# Side-chain changes in a minibinder against a papain-like protease domain

A tyrosine on a β-strand marks the site considered here, on a peptidase C1A papain C-terminal domain-containing protein from flowering plants (Mesangiospermae). All structures and effects on binding below were computed, and none was tested experimentally.

Target sequence: MCACIYTCIPGCCWAFSTVGATEGLIQIKKGNLTSLSEQQLVDCVTGGVTRGCEGGLMDEAFEYIIQNKGIASEETYPYTATEGTCNTDATSAATITGYEKVPANSEEALMAAVATQPVSVAIDGGGPDFKFYSRGVFTGPCGTDLDHAVTLVGYGTEESADGTKYWLVKNSWGETWGEGGYMRMARDVGAPEGLCGIAKDASYPTLN

Starting binder, 69 residues: GSFVKLFYEPYVVIEEIEGDIVTVKIYKKGELVETVEYKKSEVSEYDLNNAGDIMKFVEMVVEKYKAKQ

Predicted structure:
């Protein structure tokens, strides 16, 4: 099977997922907060199946950051929401030294990764229930045909009689979607792929 | 009870609710730097079963901690 391009609405979710995970790692490891450039990834990640705002892969974006020896700040390379020309002279604000794939189809393995840092994941987010999600712990329906990238930024249990477990999902569709731009998505759902396939294609950056 | 662990950069924050008490623990670089307790009535302006409000609540607590430093 060829690599699946995550097309998103708007179509740059793979860049936001990559930056979300990278910002998280850098801020946890270094203690400094610097917003990083999705636009540099949109403009400059080439050589594979990634096609700007038509879709892309987080692992191609991580590989670009590694090979480029860095990623610029949002301030110096701001987001324009459209494919532009790669600025090869951009000053790096952060680097990573590698990335790892979470063992697929195991929410246990995904939990182990998310326990230490934000994690890039892909989901089946193309259906209406996901698109029009407004509140509550999301339990579907959704399939497992991955088409959207998001960032896991935490996890917890709902204060309710059954204590429903959830992933804390950061989306890239603005604050009016979901719960202030976030989704609480049901966790440990029995199916090995996880809800919406969230355990199928997870990765995170590393820094030695 | 209930809990949430989340990344509010550069901090890791754990919020726990047990009975009427909301406990917030703030970590920086793996080290616990603050613990704060609230009664639910003191923070009732936040819906702690809503991710957006959880983030706003955590922001308020972290910003108070930063102001003390």
């Amino acid at each position: 099977m060829c690599a699946c391009i995550y097309t998103c609405i708007p179509g740059c979710c793979w860049a936001f997922s990559t930056v979300g995970a990278t910002e998280g790692l850098i801020q946890i490891k270094k203690g400094n907060l610097t917003s990083l450039s999705e636009q540099q990834l949109v403009d400059c990640v080439t050589g594979g199946v990634t096609r700007g705002c038509e879709g892309g892969l987080m692992d191609e974006a991580f590989e670009y950051i590694i090979q480029n020896k860095g990623i610029a700040s949002e301030e110096t390379y701001p987001y324009t929401a459209t494919e532009g020309t790669c600025n090869t002279d951009a000053t790096s604000a952060a680097t990573i030294t590698g990335y790892e794939k979470v063992p697929a189809n195991s929410e246990e393995a995904l939990m182990a990764a998310v326990a230490t840092q934000p994690v890039s994941v892909a989901i089946d987010g193309g259906g209406p229930d996901f698109k029009f999600y407004s509140r509550g712990v999301f339990t579907g329906p959704c399939g497992t045909d991955l088409d959207h990238a998001v960032t896991l930024v935490g996890y917890g249990t709902e204060e309710s009689a059954d204590g429903t477990k959830y992933w804390l999902v950061k989306n890239s569709w603005g604050e009016t979607w979901g719960e202030g731009g976030y989704m609480r998505m049901a966790r440990d759902v029995g199916a090995p792929e996880g809800l919406c396939g969230i355990a199928k294609d997870a990765s995170y950056p590393t820094l030695n | 009870g209930s809990f949430v662990k989340l990344f509010y950069e550069p901090y890791v924050v754990i919020e726990e609710i047990e009975g009427d008490i909301v406990t917030v623990k703030i970590y920086k670089k793996g080290e616990l730097v603050e613990t704060v307790e609230y009664k639910k009535s003191e923070v009732s302006e936040y819906d702690l079963n809503n991710a957006g409000d959880i983030m706003k609540f955590v922001e308020m607590v972290v910003e108070k901690y930063k102001a003390k430093q």

The binder's first strand paired with the target's backbone at V153, Y155 and T157, while the start of its helix met target E179, Y182 and R184. Each design was compared with the best so far, called the working design, which was initially the starting binder.

## 1. P10V and A51I

P10V with A51I was predicted to be strongly unfavorable. Loop residue P10 had rested on target Q27 and G31, while A51, at the start of the helix, had touched E179, Y182 and R184. The variant could not be placed reliably on the target, and neither change could be blamed individually.

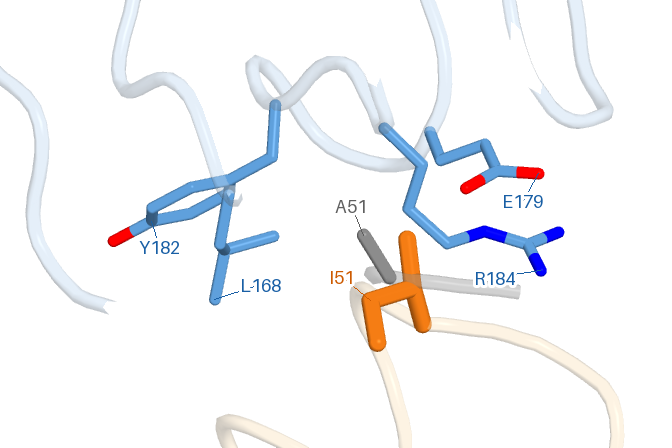
A51I beside target L168, E179, Y182 and R184, with the old side chain in gray, the new in orange and target residues in blue. Only one of the repeated predictions is pictured each time, with dashes for its possible hydrogen bonds; the text follows the consensus of the predictions, so the two can differ.

## 2. L6I and A51P

The L6I, A51P variant was expected to bind much more weakly. Its position on the target was uncertain. Isoleucine may have fitted poorly where L6 met target L168, and proline lacks the amide hydrogen with which A51 could bond to E179, but these effects were not separated.

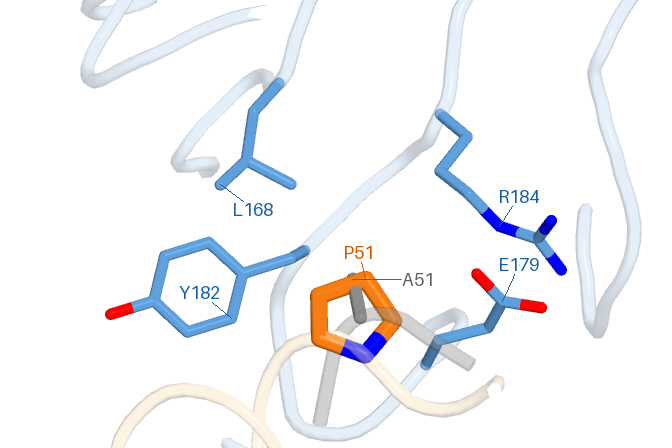
A51P with target L168, E179, Y182 and R184.

## 3. V12K

In the model, V12K appeared to leave the binder worse at binding. V12, on the second strand, had made no stable target contact. The lysine formed a hydrogen bond to the backbone of target A115, but binder K5 lost its own bond there. Although binder E9 gained a bond to Q27, the result suggested that the neighboring lysines competed.

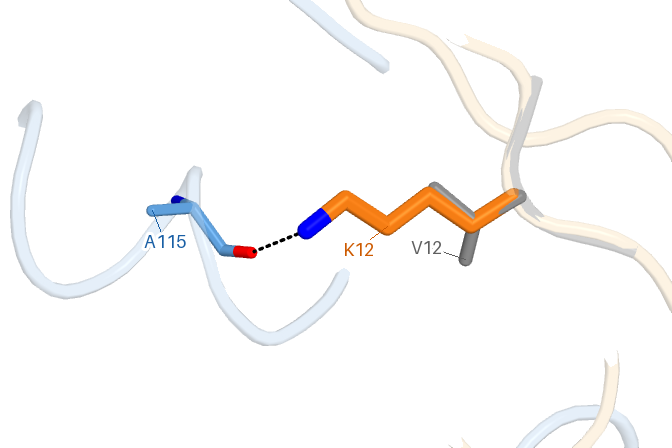
V12K with target A115.

## 4. E9L and A51H

E9L with A51H gave a large predicted loss of affinity. In the loop, L9 kept the glutamate's contact with target Q27 and added G24. H51 retained the backbone bond to E179 and the contact with Y182, but leaned on L168 instead of E179 and R184. The ring may have been too bulky, though either change could have contributed.

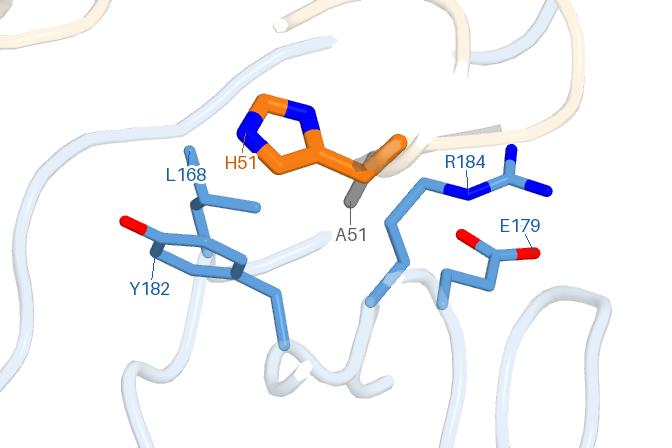
A51H with target L168, E179, Y182 and R184.

## 5. N50R

N50R was computed to be unfavorable. Like the asparagine, the arginine in this loop before the helix lay against target E179, but it also brought a positive charge near R135. Repulsion there was a plausible cost of the longer side chain.

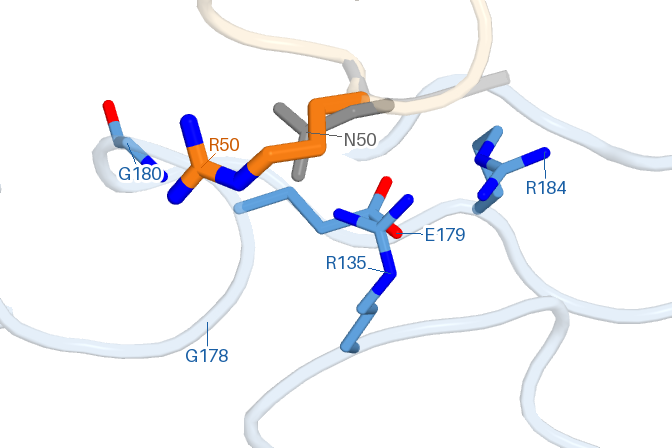
N50R with target R135, G178, E179, G180 and R184.

## 6. F3Q

The F3Q variant was predicted to bind far less well. On the first strand, F3 had covered target Y155, G156 and T157. Glutamine preserved backbone hydrogen bonding with T157 but lost that packing, implying that strand pairing could not make up for the missing aromatic ring.

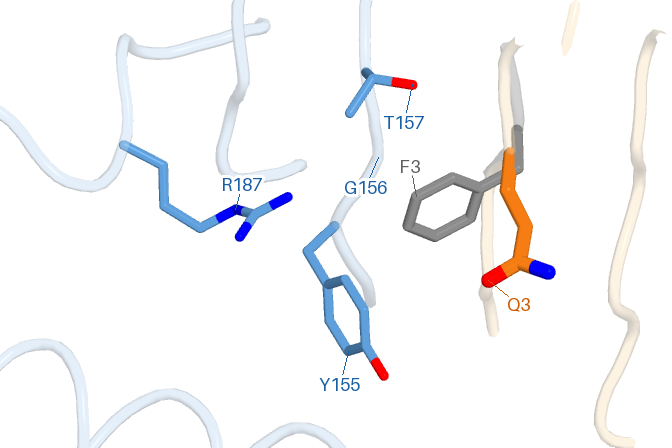
F3Q with target Y155, G156, T157 and R187.

## 7. F7Y

As modeled, F7Y left the binder poorer at binding. Tyrosine kept this strand position's contacts with target I28, T116, Q117, P118 and V153, and added hydrogen bonds to the backbone from V114 to Q117. The contacts alone did not explain the decline, though burying a hydroxyl may have cost more than those bonds repaid.

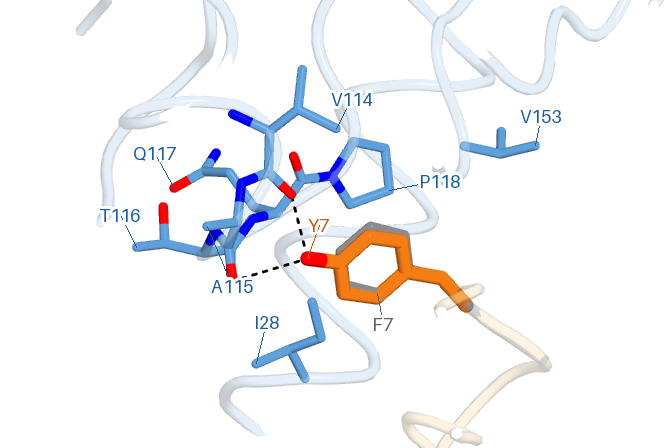
F7Y with target I28, V114, A115, T116, Q117, P118 and V153.

## 8. E9Q

E9Q led to a predicted loss of affinity. Glutamine still touched target Q27 and also reached L33, but binder F3 lost its packing against G156 and T157. A small shift of the paired strand may therefore have outweighed the local gain.

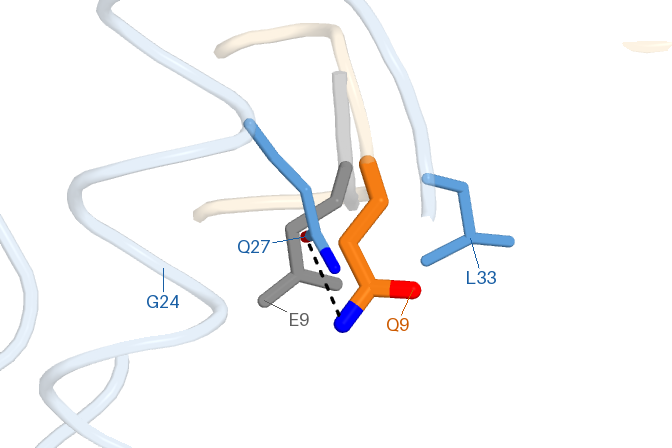
E9Q with target G24, Q27 and L33.

## 9. E9D and A51V

The predicted effect of E9D with A51V was highly unfavorable. D9 touched target L33 as well as Q27, and V51 added L168 to the alanine's contacts. The extra contact with L168 may have reflected crowding, but the pair did not reveal which change was costly.

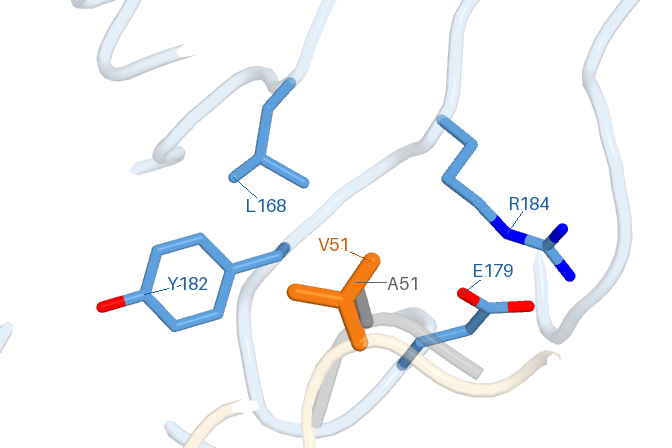
A51V with target L168, E179, Y182 and R184.

## 10. N50L

The N50L variant was computed to bind much worse. Leucine kept the contact with target E179 and also pressed against R135. Since both arginine and leucine approached R135 and fared poorly, this charged patch seemed to prefer a compact, neutral, polar residue.

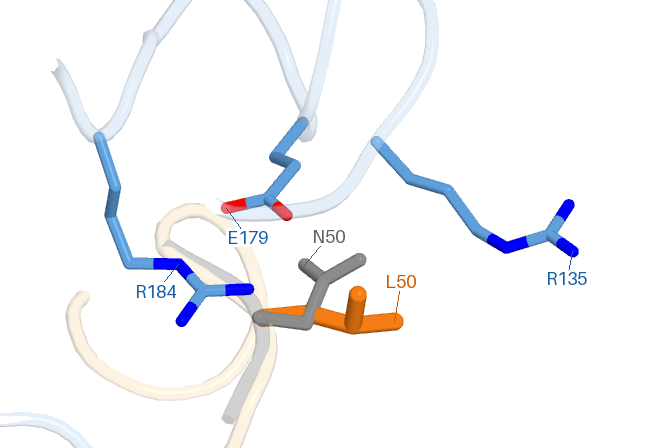
N50L with target R135, E179 and R184.

## 11. A51E

In the model, A51E appeared to impair binding severely. The alanine's fit against target E179, Y182 and R184 gave way to no dependable arrangement of the complex. This change was made alone, and it supported the inference from the paired changes that position 51 had little room. A negative charge near E179 may have added to the penalty.

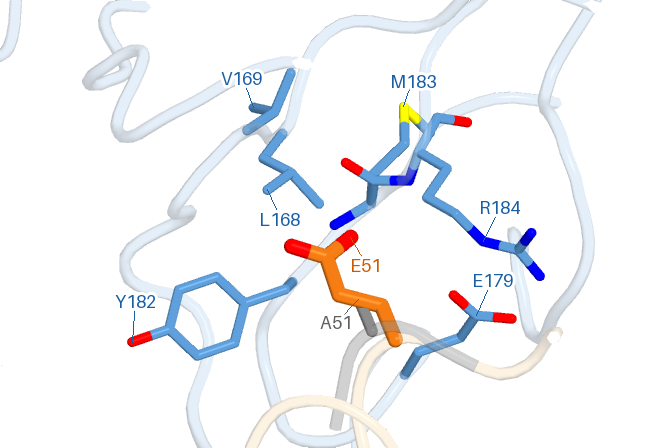
A51E with target L168, V169, E179, Y182, M183 and R184.

## 12. K5L and P10K

K5L with P10K produced a large predicted gain in affinity. L5 gave up the lysine's bond to target A115 but kept its backbone pairing and packing with Y155. K10 touched G31 but no longer Q27. Binder F7 also lost its backbone bond to V153, and E9 its contact with Q27.

These losses did not account for the gain. Leucine may have suited the tyrosine ring better, or replacing proline may have relaxed the loop, but neither was tested alone. The variant became the working design.

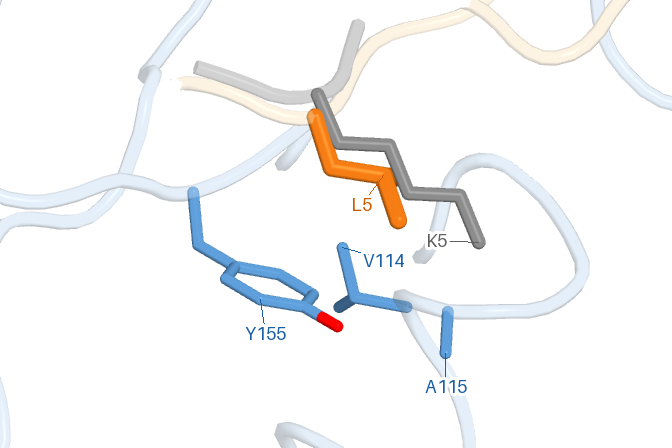
K5L with target V114, A115 and Y155.

## 13. L5F

L5F had essentially no predicted effect. Phenylalanine maintained the interactions with target Y155 and reached A115, while binder F7 lost its packing on V153. Either hydrophobic side chain seemed acceptable, and the working design kept leucine.

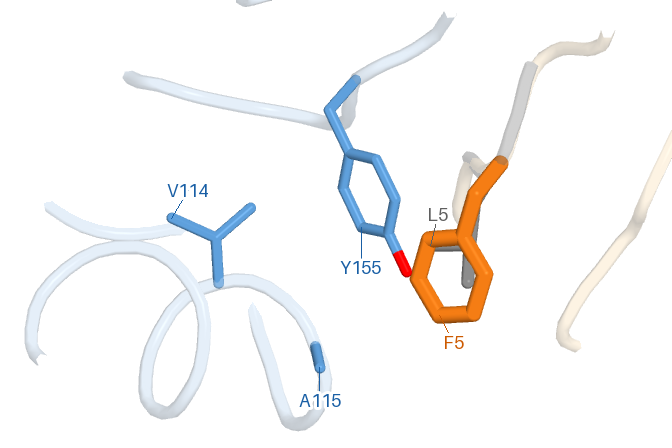
L5F with target V114, A115 and Y155.

## 14. I17V and A51E

The I17V, A51E variant was expected to bind far more weakly. I17, on the second strand, had touched target E159, while A51 had bonded to E179 and rested on Y182. No credible bound arrangement emerged. A51E had been similarly disruptive alone, so little could be concluded about I17V.

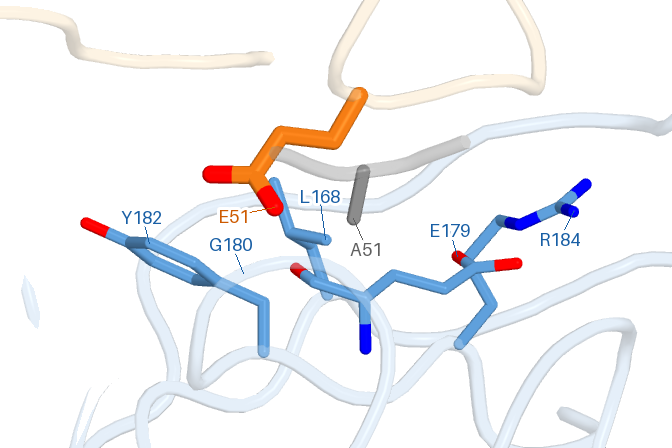
A51E with target L168, E179, G180, Y182 and R184.

## 15. L6R

In the model, L6R left the binder much worse at binding. Leucine had packed against target L168, whereas arginine only grazed V153, G154 and L168. The site apparently needed a well-fitted nonpolar side chain, which a long, charged one could not supply.

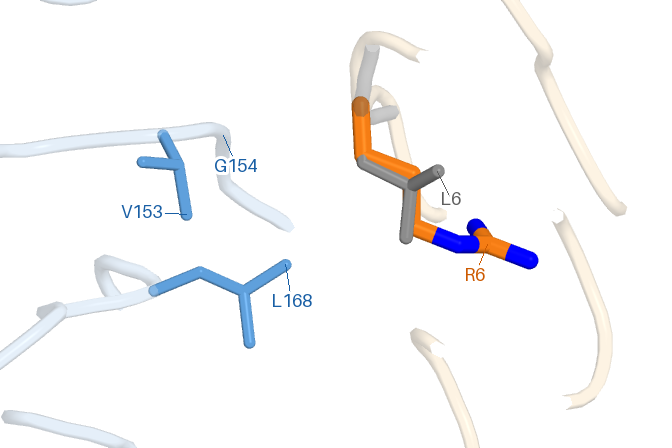
L6R with target V153, G154 and L168.

## 16. K10R and I54D

K10R with I54D brought a predicted loss of affinity. R10 kept the contact with target G31, reached I28 and bonded to the backbone of K30. In the helix, D54 lost the isoleucine's faint contact with Y166. Aspartate might have destabilized the binder itself, but the two effects could not be disentangled.

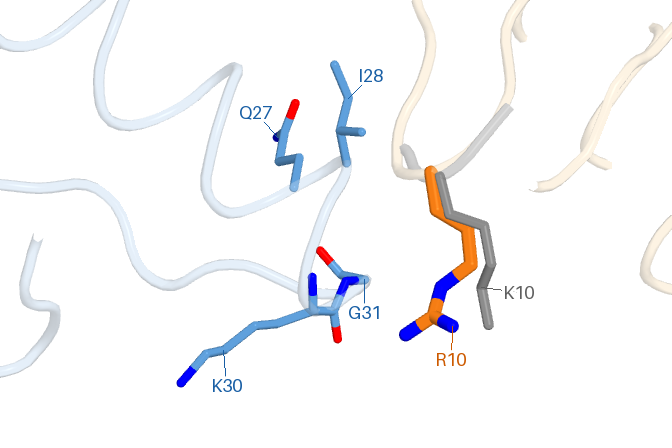
K10R with target Q27, I28, K30 and G31.

## 17. V12K

V12K was predicted to be favorable on the working design. Where valine had made no lasting contact, lysine again bonded to the backbone of target A115. Binder L5 gained contact with A115, N49 bonded to the backbone of E159, and F7 recovered its backbone bond to V153 while losing its packing there. Unlike in design 3, position 5 held no lysine to compete, which plausibly explained the reversal. The change was kept.

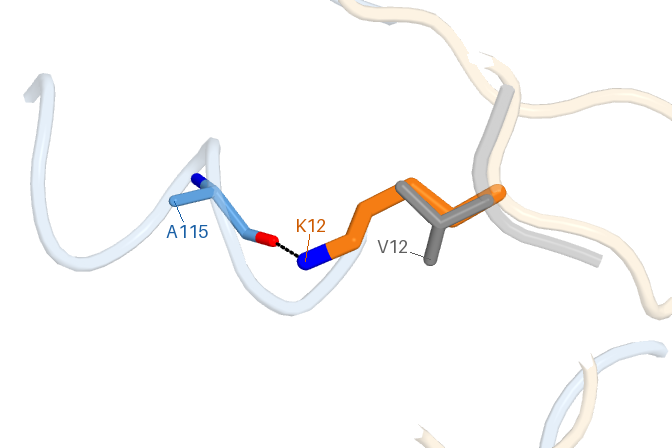
V12K with target A115.

## What the predictions favored

Design 17 was the best overall. It carried K5L, P10K and V12K, had a confidently modeled interface and was predicted to bind far better than the starting binder.

Final sequence: GSFVLLFYEKYKVIEEIEGDIVTVKIYKKGELVETVEYKKSEVSEYDLNNAGDIMKFVEMVVEKYKAKQ

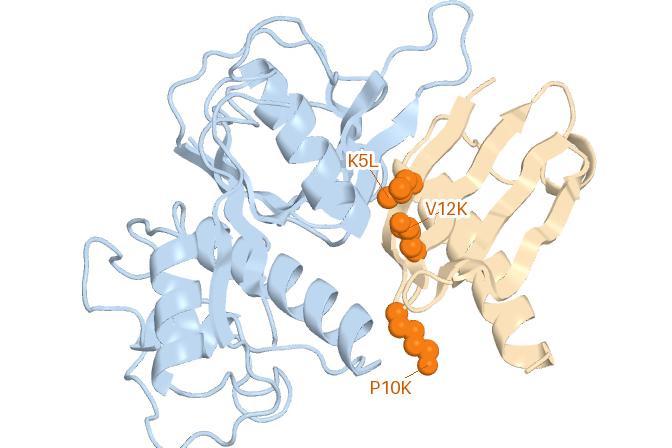
The final complex, with the target in pale blue, the binder in pale orange and the side chains that differ from the start as orange spheres.

The predictions favored a first strand paired with the target's backbone and lined with hydrophobic side chains: phenylalanine at binder position 3 over target Y155 to T157, leucine or phenylalanine at 5 against Y155, leucine at 6 against L168, and phenylalanine at 7 beside I28 and P118. Lysine at 12 helped once K5 and P10 had been replaced by leucine and lysine. Glutamate was preferred to glutamine at 9, and the salt bridge between binder K40 and target E159 remained, though it was never varied.

At the start of the helix, the models favored a compact polar residue at 50 and alanine at 51, with the backbone of 51 and 52 bonded to target E179. They argued against enlarging either 50 or 51, adding polar groups at 3, 6 or 7, and directing two lysines toward target A115.